Scientist: The target is the TrpR-like protein YerC/YecD from Bacillota, possibly just one domain of it. Its sequence is: MKKELHHSGSEAFYETVLKLKDADECRHFFEDICSAHELRTIEQRFQLLYLLTCGNSYSEIEAETGASSATISRASRQLNNSHCGIAGIIARSAK

The binder is a nanobody, numbered sequentially along its chain rather than by an antibody scheme. It starts as: QVKLQESGGGLVQPGESLTLSCAVSVRRFLLYRIGWYRQAPGKQREMVASIFGVEITNYLDSVKGRFTVSRDNTKNTVKLQMNSLKPEDTAIYYCNAINIFSRSGDEYWGQGTQVTVSS

Modelled complex:
């Protein structure tokens, strides 16, 4: 059963993100609304998904990022179950 | 200290092949996108090929099917196989490395290697 998790800010948040003009503005926006810890966590998660999408092995990723094999495995499962096609989005932006 | 060293340039006849190599001396090589750029006399420098990881590659339209970029993460090297060379491929070829996860956009360039395809 899906609970209603919508709160009044959900649509405004995503619509605002779609209006960010460049990487600098995007970085400042997220720095304003996230703690430093939250932002580092999101960035690390993205880095793992990026490296996995690019065909890197778990050993390579562990050596280069310091992430545990358990953390990398969780990111890999997330890639495989994503509805948004995050692998396609990453591949498109890696050009 | 980061260093990029290109090798493999030279003088060839049209239709011949060359392999360029870039030795990339950086820590955390896996985090870098590596690119090959070229600059002909009187022209702007242009991206020829780039690679991130093993499989994420991009090519200038005019070299697609003739050039192949590949990467060896154990040797920290990137190669550009250039087949069916044409006089218009004559240029200085530069290796470029950028850490795509760095906030400062750490970007490094090699000194270049000359490729000349005789007309």
């Amino acid at each position: 059963m899906k609970k209603e998790l919508h709160h009044s800010g959900s649509e405004a948040f995503y619509e605002t993100v779609l209006k960010l003009k460049d990487a600098d503005e995007c970085r400042h926006f997220f720095e304003d609304i996230c703690s430093a810890h939250e932002l580092r966590t999101i960035e690390q998660r993205f880095q793992l998904l990026y490296l996995l999408t690019c065909g890197n092995s778990y050993s390579e990723i562990e050596a280069e990022t310091g992430a545990s094999s358990a953390t990398i495995s969780r990111a890999s499962r997330q890639l495989n179950n994503s509805h948004c096609g995050i692998a396609g989005i990453i591949a498109r932006s890696a050009k | 200290q980061v260093k990029l060293q290109e090798s493999g340039g030279g003088l060839v006849q049209p239709g011949e092949s060359l392999t360029l190599s870039c030795a990339v001396s950086v820590r955390r090589f896996l985090l870098y996108r590596i690119g090959w750029y070229r600059q002909a006399p009187g022209k702007q420098r242009e991206m020829v090929a780039s690679i991130f990881g093993v499989e994420i590659t991009n090519y200038l339209d005019s070299v697609k099917g003739r050039f192949t970029v590949s990467r060896d993460n154990t040797k920290n090297t990137v190669k550009l196989q250039m087949n069916s060379l044409k006089p218009e491929d004559t240029a200085i070829y530069y290796c470029n490395a950028i850490n795509i996860f760095s906030r400062s956009g750490d970007e490094y360039w090699g000194q270049g290697t000359q490729v000349t395809v005789s007309s």

What is the site like?

Colleague: It is mostly helical, with some loop residues. The structures here are computer models, and every effect on binding is a prediction from scoring them, not a measurement. Initially, the binder's CDR1 loop lies against the target's Leu51, Glu60 and Glu64, CDR2 lies around Cys54, and CDR3 reaches Tyr50 and a charged patch of Arg27, Glu31 and Glu43.

Scientist: The first trial changes the binder's Phe52 to Tyr in CDR2 and Phe101 to Asp in CDR3. What happens?

Colleague: The pair is expected to hurt. Both rings originally rest against the target's Tyr50, and the variant cannot be placed reliably. Adding a hydroxyl and a charge at a largely nonpolar surface may be costly.

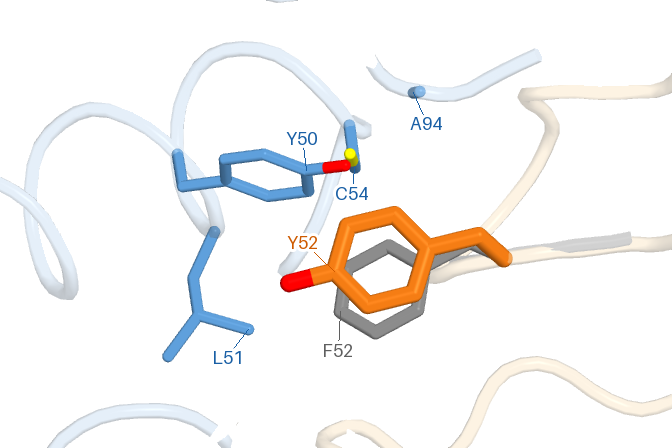
Phe52 to Tyr, overlaid on the earlier pose near the target's Tyr50, Leu51 and Cys54, with the old side chain gray, the new one orange and target residues blue. In every panel, a dashed line is a polar contact in that particular model; the discussion ignores those that don't recur across predictions.

Scientist: What about Phe101 to Leu with Arg103 to Val?

Colleague: That is inferior by the score. In the starting design, Phe101 contacts the target's Phe46, Gln47 and Tyr50, while Arg103 forms salt bridges with Glu31 and Glu43. Valine cannot supply that charge, though without a dependable pose the cause is uncertain.

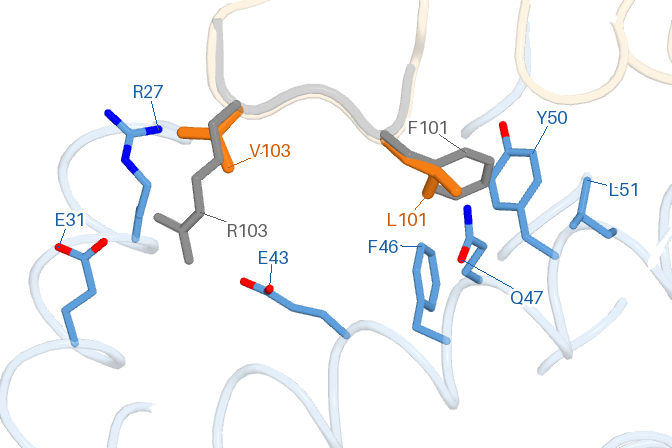
Phe101 to Leu and Arg103 to Val, overlaid on the earlier pose near the target's Glu31, Glu43 and Tyr50.

Scientist: And Leu31 to Glu in CDR1, with Phe101 to Tyr?

Colleague: Expect a weaker binder, again with no trustworthy pose. Leu31 touches the target's Leu51, so glutamate would bring a charge to a hydrophobic contact. The new hydroxyl at 101 could also matter.

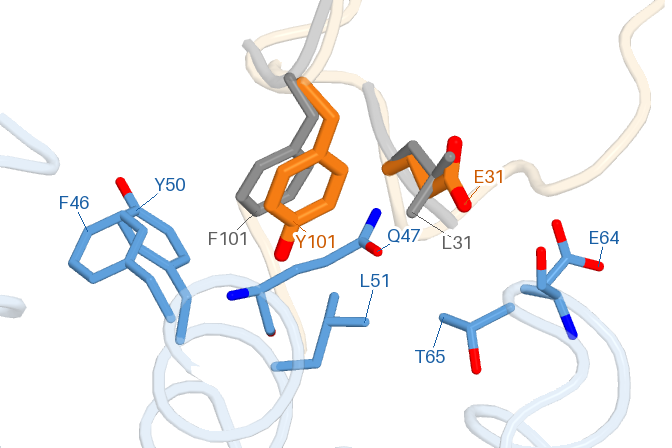
Leu31 to Glu and Phe101 to Tyr, overlaid on the earlier pose near the target's Tyr50 and Leu51.

Scientist: How do Arg28 to Phe and Phe29 to Trp fare in CDR1?

Colleague: They are expected to hurt. Arg28 hydrogen-bonds to the backbone of the target's Glu64, which Phe29 only grazes. The larger rings may fit poorly, but the model settles on no clear arrangement.

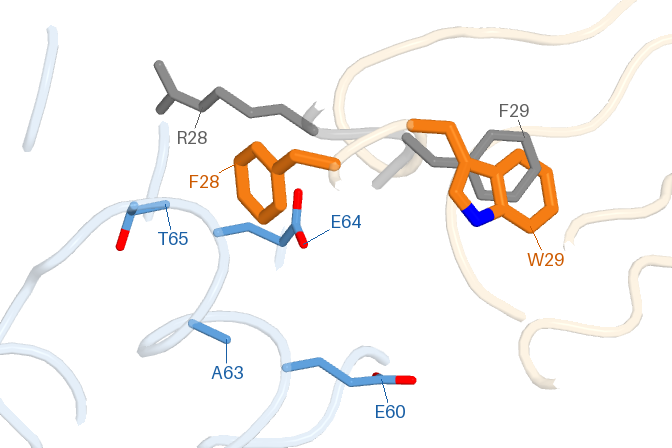
Arg28 to Phe and Phe29 to Trp, overlaid on the earlier pose near the target's Glu64.

Scientist: Next come Arg28 to Gln, Leu30 to Thr, Arg33 to Tyr and Ile56 to Val.

Colleague: The set is inferior by the score, so the starting design stays. Leu30 nestles among the target's Leu51, Asn56, Glu60 and Glu64, and Ile56 meets Cys54. Smaller side chains might cover these less well, but an unreliable pose leaves all four substitutions suspect.

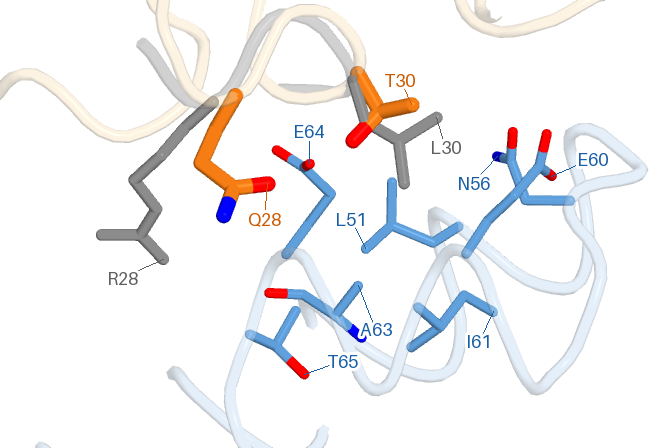
Leu30 to Thr and Arg28 to Gln, overlaid on the earlier pose near the target's Leu51, Glu60 and Glu64.

Scientist: What do Leu31 to Phe and Arg33 to Lys do?

Colleague: Together they are expected to help, and this becomes the best design so far. Phe31 trades leucine's contact with the target's Leu51 for Gln47, Glu64 and Thr65. Lys33 hydrogen-bonds to the backbone of Ala94 and Lys95, which arginine only brushed. The binder's framework Asn73 also gains a hydrogen bond to the target's Glu60. These gains apparently outweigh Arg103 losing its salt bridge to Glu43 and Phe101 leaving Phe46.

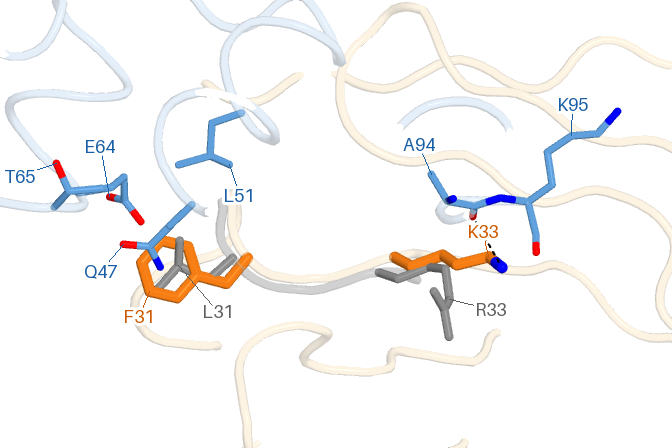
Leu31 to Phe and Arg33 to Lys, with the target's Gln47, Glu64, Thr65, Ala94 and Lys95.

Scientist: From there, what about Phe52 to Ala and Glu55 to Val in CDR2?

Colleague: This is expected to be a much stronger binder, and both substitutions carry forward. Ala52 gives up the ring's packing against the target's Tyr50, Leu51 and Cys54. Val55 keeps glutamate's backbone hydrogen bond with Cys54 and its contact with Gly55, and now also presses against Cys54. Less bulk and less charge may let the loop sit better, though their contributions cannot be separated.

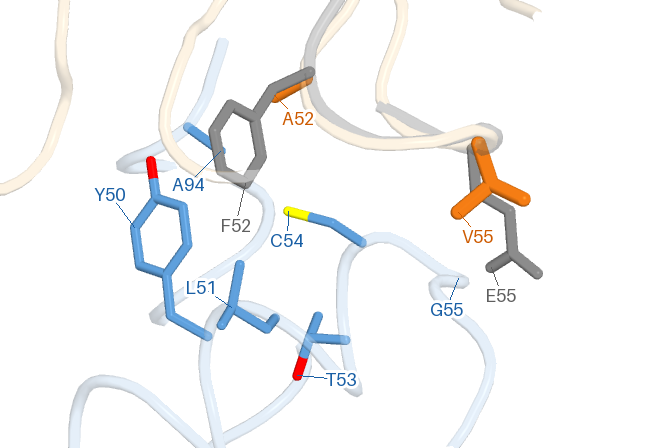
Phe52 to Ala and Glu55 to Val, with the target's Tyr50, Leu51, Cys54 and Gly55.

Scientist: Suppose we combine Arg28 to Gly, Phe31 to Leu, Ala52 to Val and Val54 to Thr.

Colleague: That is inferior by the score and is dropped. Val52 gains packing with the target's Cys54 and Ala94, and Thr54 hydrogen-bonds to Gly55's backbone. However, Leu31 exchanges the target's Gln47 and Thr65 for Glu64, and the binder's residues 28 and 29 lose their hydrogen bonds to Glu64. The CDR1 losses may dominate.

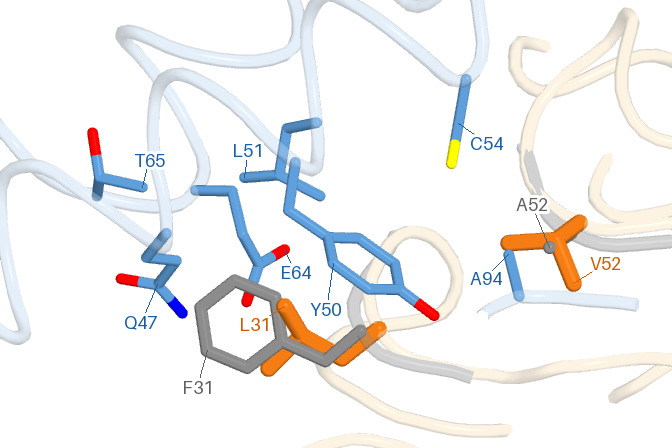
Phe31 to Leu and Ala52 to Val, with the target's Gln47, Cys54, Glu64, Thr65 and Ala94.

Scientist: And Lys33 to Arg with Ile100 to Pro in CDR3?

Colleague: They are about level by the score, so neither is kept. Arg33 loses the hydrogen bonds to the target's Ala94 and Lys95, and Pro100 only skims Tyr50. CDR1 also swaps hydrogen bonds to Glu64 for packing. The contacts do not clearly explain the tie.

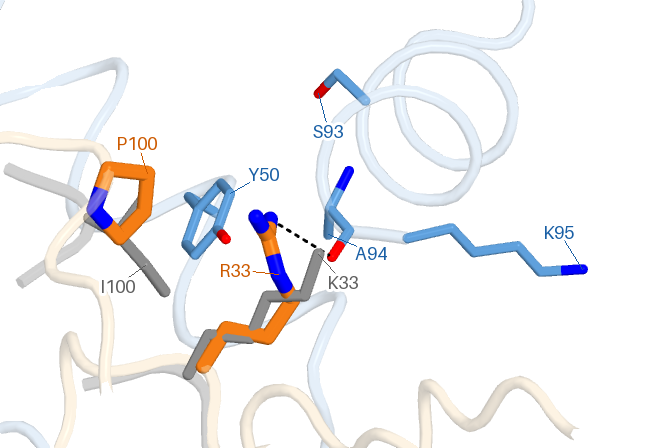
Lys33 to Arg and Ile100 to Pro, with the target's Tyr50, Ala94 and Lys95.

Scientist: What follows from Asn58 to Ser in CDR2 and Phe101 to His?

Colleague: They are expected to hurt badly, and no convincing pose emerges. Asn58 touches the target's Lys95, while Phe101 now spans Gln47, Tyr50 and Leu51. A smaller, more polar ring may suit that patch poorly, although the serine could contribute.

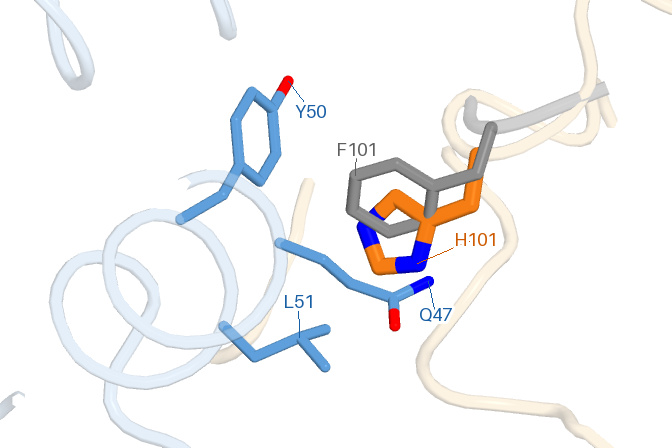
Phe101 to His, overlaid on the earlier pose near the target's Gln47, Tyr50 and Leu51.

Scientist: How about Phe29 to Ile and Phe31 to Gln?

Colleague: Expect a weaker binder. Gln31 makes a backbone hydrogen bond to the target's Glu64 but loses the ring's packing with Gln47 and Thr65. Residues 28 and 29 of the binder lose their hydrogen bonds to Glu64, and Leu30 leaves Leu51. The new polar contact seems insufficient compensation.

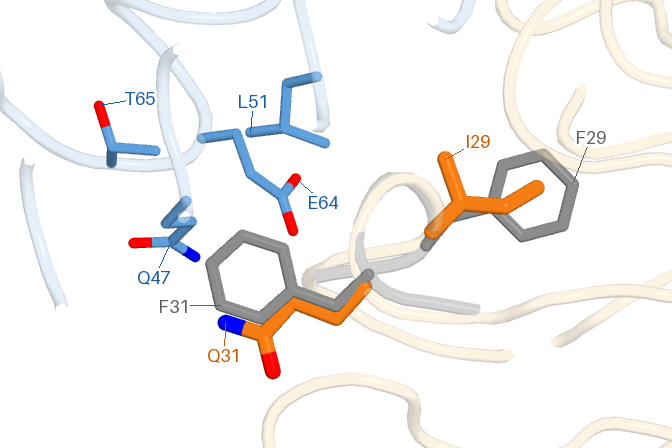
Phe29 to Ile and Phe31 to Gln, with the target's Gln47, Leu51, Glu64 and Thr65.

Scientist: Then Val54 to Thr with Val55 to Gly?

Colleague: That is far inferior by the score, with no reliable pose. Both valines pair their backbones with the target's Cys54 and lean on its Gly55. Glycine removes a packing side chain and adds flexibility, which could unsettle this pairing.

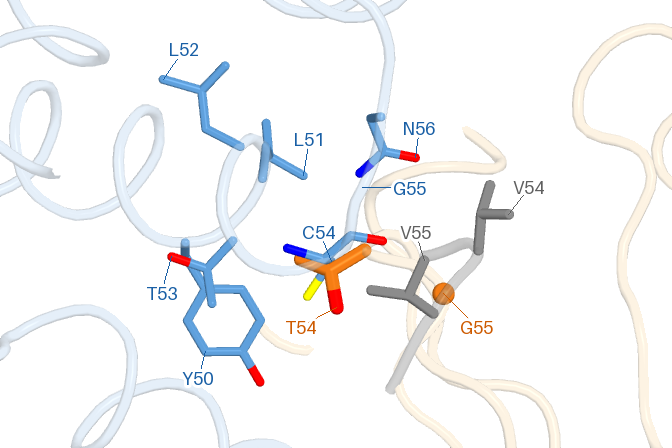
Val54 to Thr and Val55 to Gly, overlaid on the earlier pose near the target's Cys54 and Gly55.

Scientist: What of Lys33 to Trp and Ile100 to Val?

Colleague: They are expected to make little difference, and the best design so far stands. Trp33 keeps a hydrogen bond to the backbone of the target's Ala94 and lies against Lys95, while Val100 still meets Tyr50. Both seem to be adequate stand-ins.

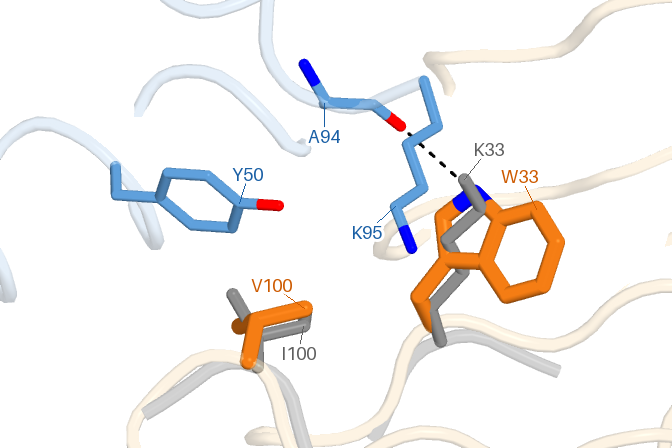
Lys33 to Trp and Ile100 to Val, with the target's Tyr50, Ala94 and Lys95.

Scientist: Now take Arg28 to Gly, Leu30 to Ile, Val54 to Thr and Arg103 to Tyr.

Colleague: This is superior by the score and becomes the best design so far. Arg103 sat near the target's like-charged Arg27, whereas Tyr103 packs against it and hydrogen-bonds to Glu43. Ile30 keeps leucine's partners, and Thr54 adds a hydrogen bond to the target's Gly55 backbone. Phe31 gains Leu51 and Glu64 but leaves Gln47, and residues 28 and 29 lose their hydrogen bonds to Glu64. Relieving repulsion plausibly helps, but no substitution is isolated, and Gly28 and Thr54 also appeared in an inferior design.

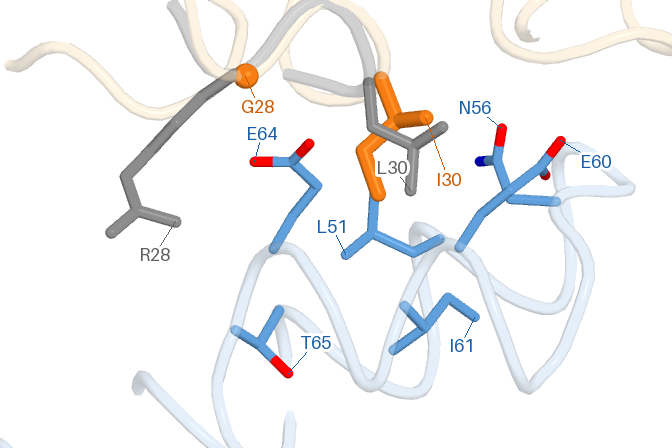
Leu30 to Ile and Arg28 to Gly, with the target's Leu51, Asn56, Glu60, Ile61 and Glu64.

Scientist: What do Thr57 to Met and Asn58 to Asp bring to CDR2?

Colleague: No real change is expected, so they are left out. Met57, like threonine, hardly reaches the target's Lys95. Asp58 makes closer contact with it than asparagine did, but the opposite charges form no salt bridge in the model.

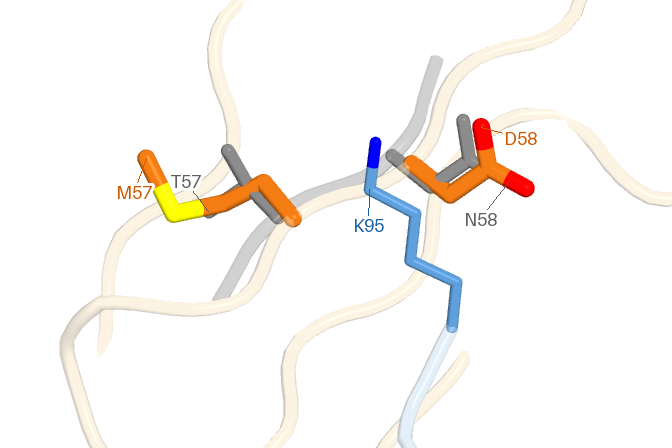
Thr57 to Met and Asn58 to Asp, with the target's Lys95.

Scientist: And Gly53 to Gln in CDR2, with Tyr103 to Phe?

Colleague: The result is expected to be a much weaker binder. Phe103 still touches the target's Arg27 and Glu43 but lacks the hydroxyl for hydrogen bonding. Gln53 gains contact with Cys54 and a hydrogen bond to Asn56, yet the binder's Ile30 loses Asn56, Glu60 and Ile61. The added side chain may be crowding CDR1 away.

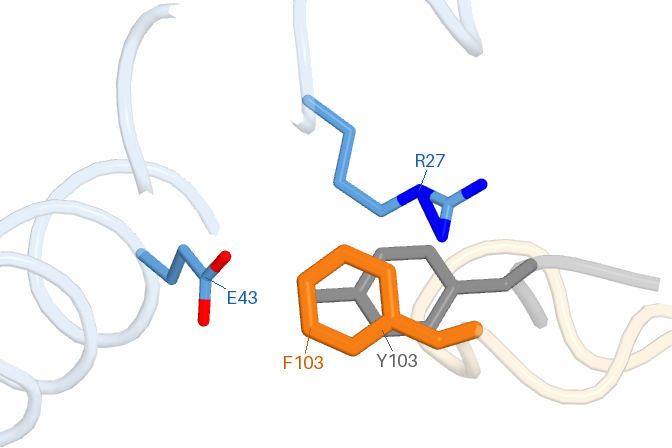
Tyr103 to Phe, with the target's Arg27 and Glu43.

Scientist: What about Gly53 to Leu, Thr54 to Tyr, Phe101 to Leu and Tyr103 to Glu?

Colleague: Those are expected to hurt greatly, and the pose becomes uncertain. Leu53 and Tyr54 would add bulk where the binder's backbone meets the target's Cys54. Leu101 removes a ring beside Tyr50, and Glu103 might repel Glu43. Any of these could be responsible.

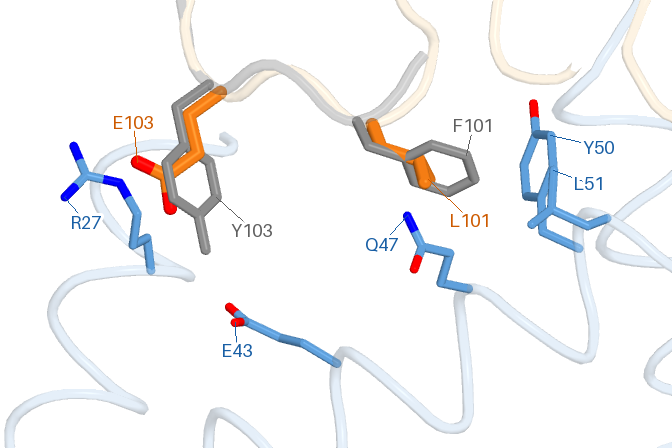
Phe101 to Leu and Tyr103 to Glu, overlaid on the earlier pose near the target's Arg27, Glu43 and Tyr50.

Scientist: And Lys33 to Arg with Phe101 to Leu?

Colleague: The pair is far inferior by the score. Arg33 keeps a hydrogen bond to the target's Lys95 backbone but loses Ala94. Leu101 touches the same residues as phenylalanine, so contacts alone hardly explain the drop. Since Arg33 was tolerated alongside Pro100, losing the ring is the likelier cause.

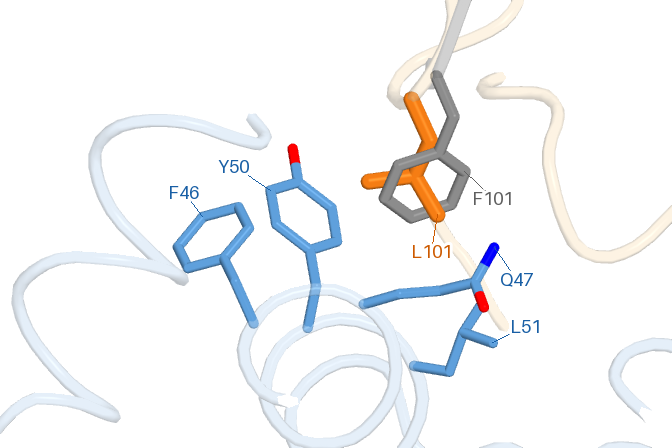
Phe101 to Leu, with the target's Gln47, Tyr50 and Leu51.

Scientist: Which design comes out best overall?

Colleague: The one carrying Gly28, Ile30, Phe31, Lys33, Ala52, Thr54, Val55 and Tyr103. It is expected to be a much stronger binder than the start, and its interface is predicted with confidence. Its sequence is: QVKLQESGGGLVQPGESLTLSCAVSVRGFIFYKIGWYRQAPGKQREMVASIAGTVITNYLDSVKGRFTVSRDNTKNTVKLQMNSLKPEDTAIYYCNAINIFSYSGDEYWGQGTQVTVSS

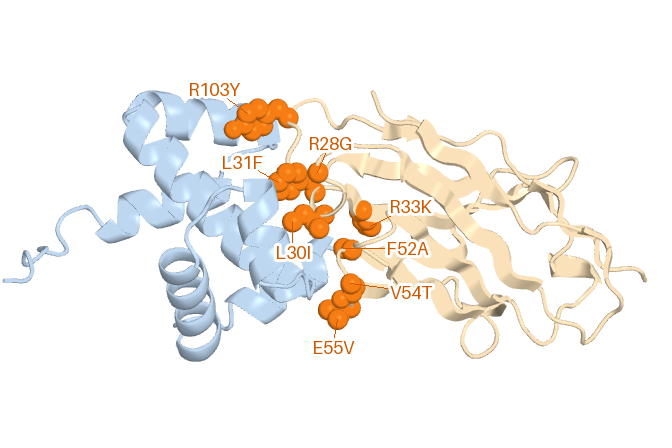
The whole final complex, with the target pale blue, the binder pale orange and side chains that differ from the start as orange spheres.

Scientist: So what does this target want from a binder?

Colleague: The predictions favor hydrophobic side chains around the target's Leu51: isoleucine or leucine at binder position 30, and phenylalanine at 31 and 101. Every variant replacing Phe101 fares worse, though each carries other substitutions.

In CDR2 they favor small residues at 52 and 53, with Thr54 and Val55 pairing their backbones with the target's Cys54, and Ile56 packing beside it. Tyrosine at 103 suits the target's Arg27 and Glu43 by combining an uncharged ring with a hydroxyl. The binder's Lys33 and Asn73 add hydrogen bonds, although position 33 appears tolerant, as do 57, 58 and 100.

The predictions argue against polar residues at 31 or 101, added bulk at 53 and glycine at 55, with the caution that all these lessons come from substitutions made in combination.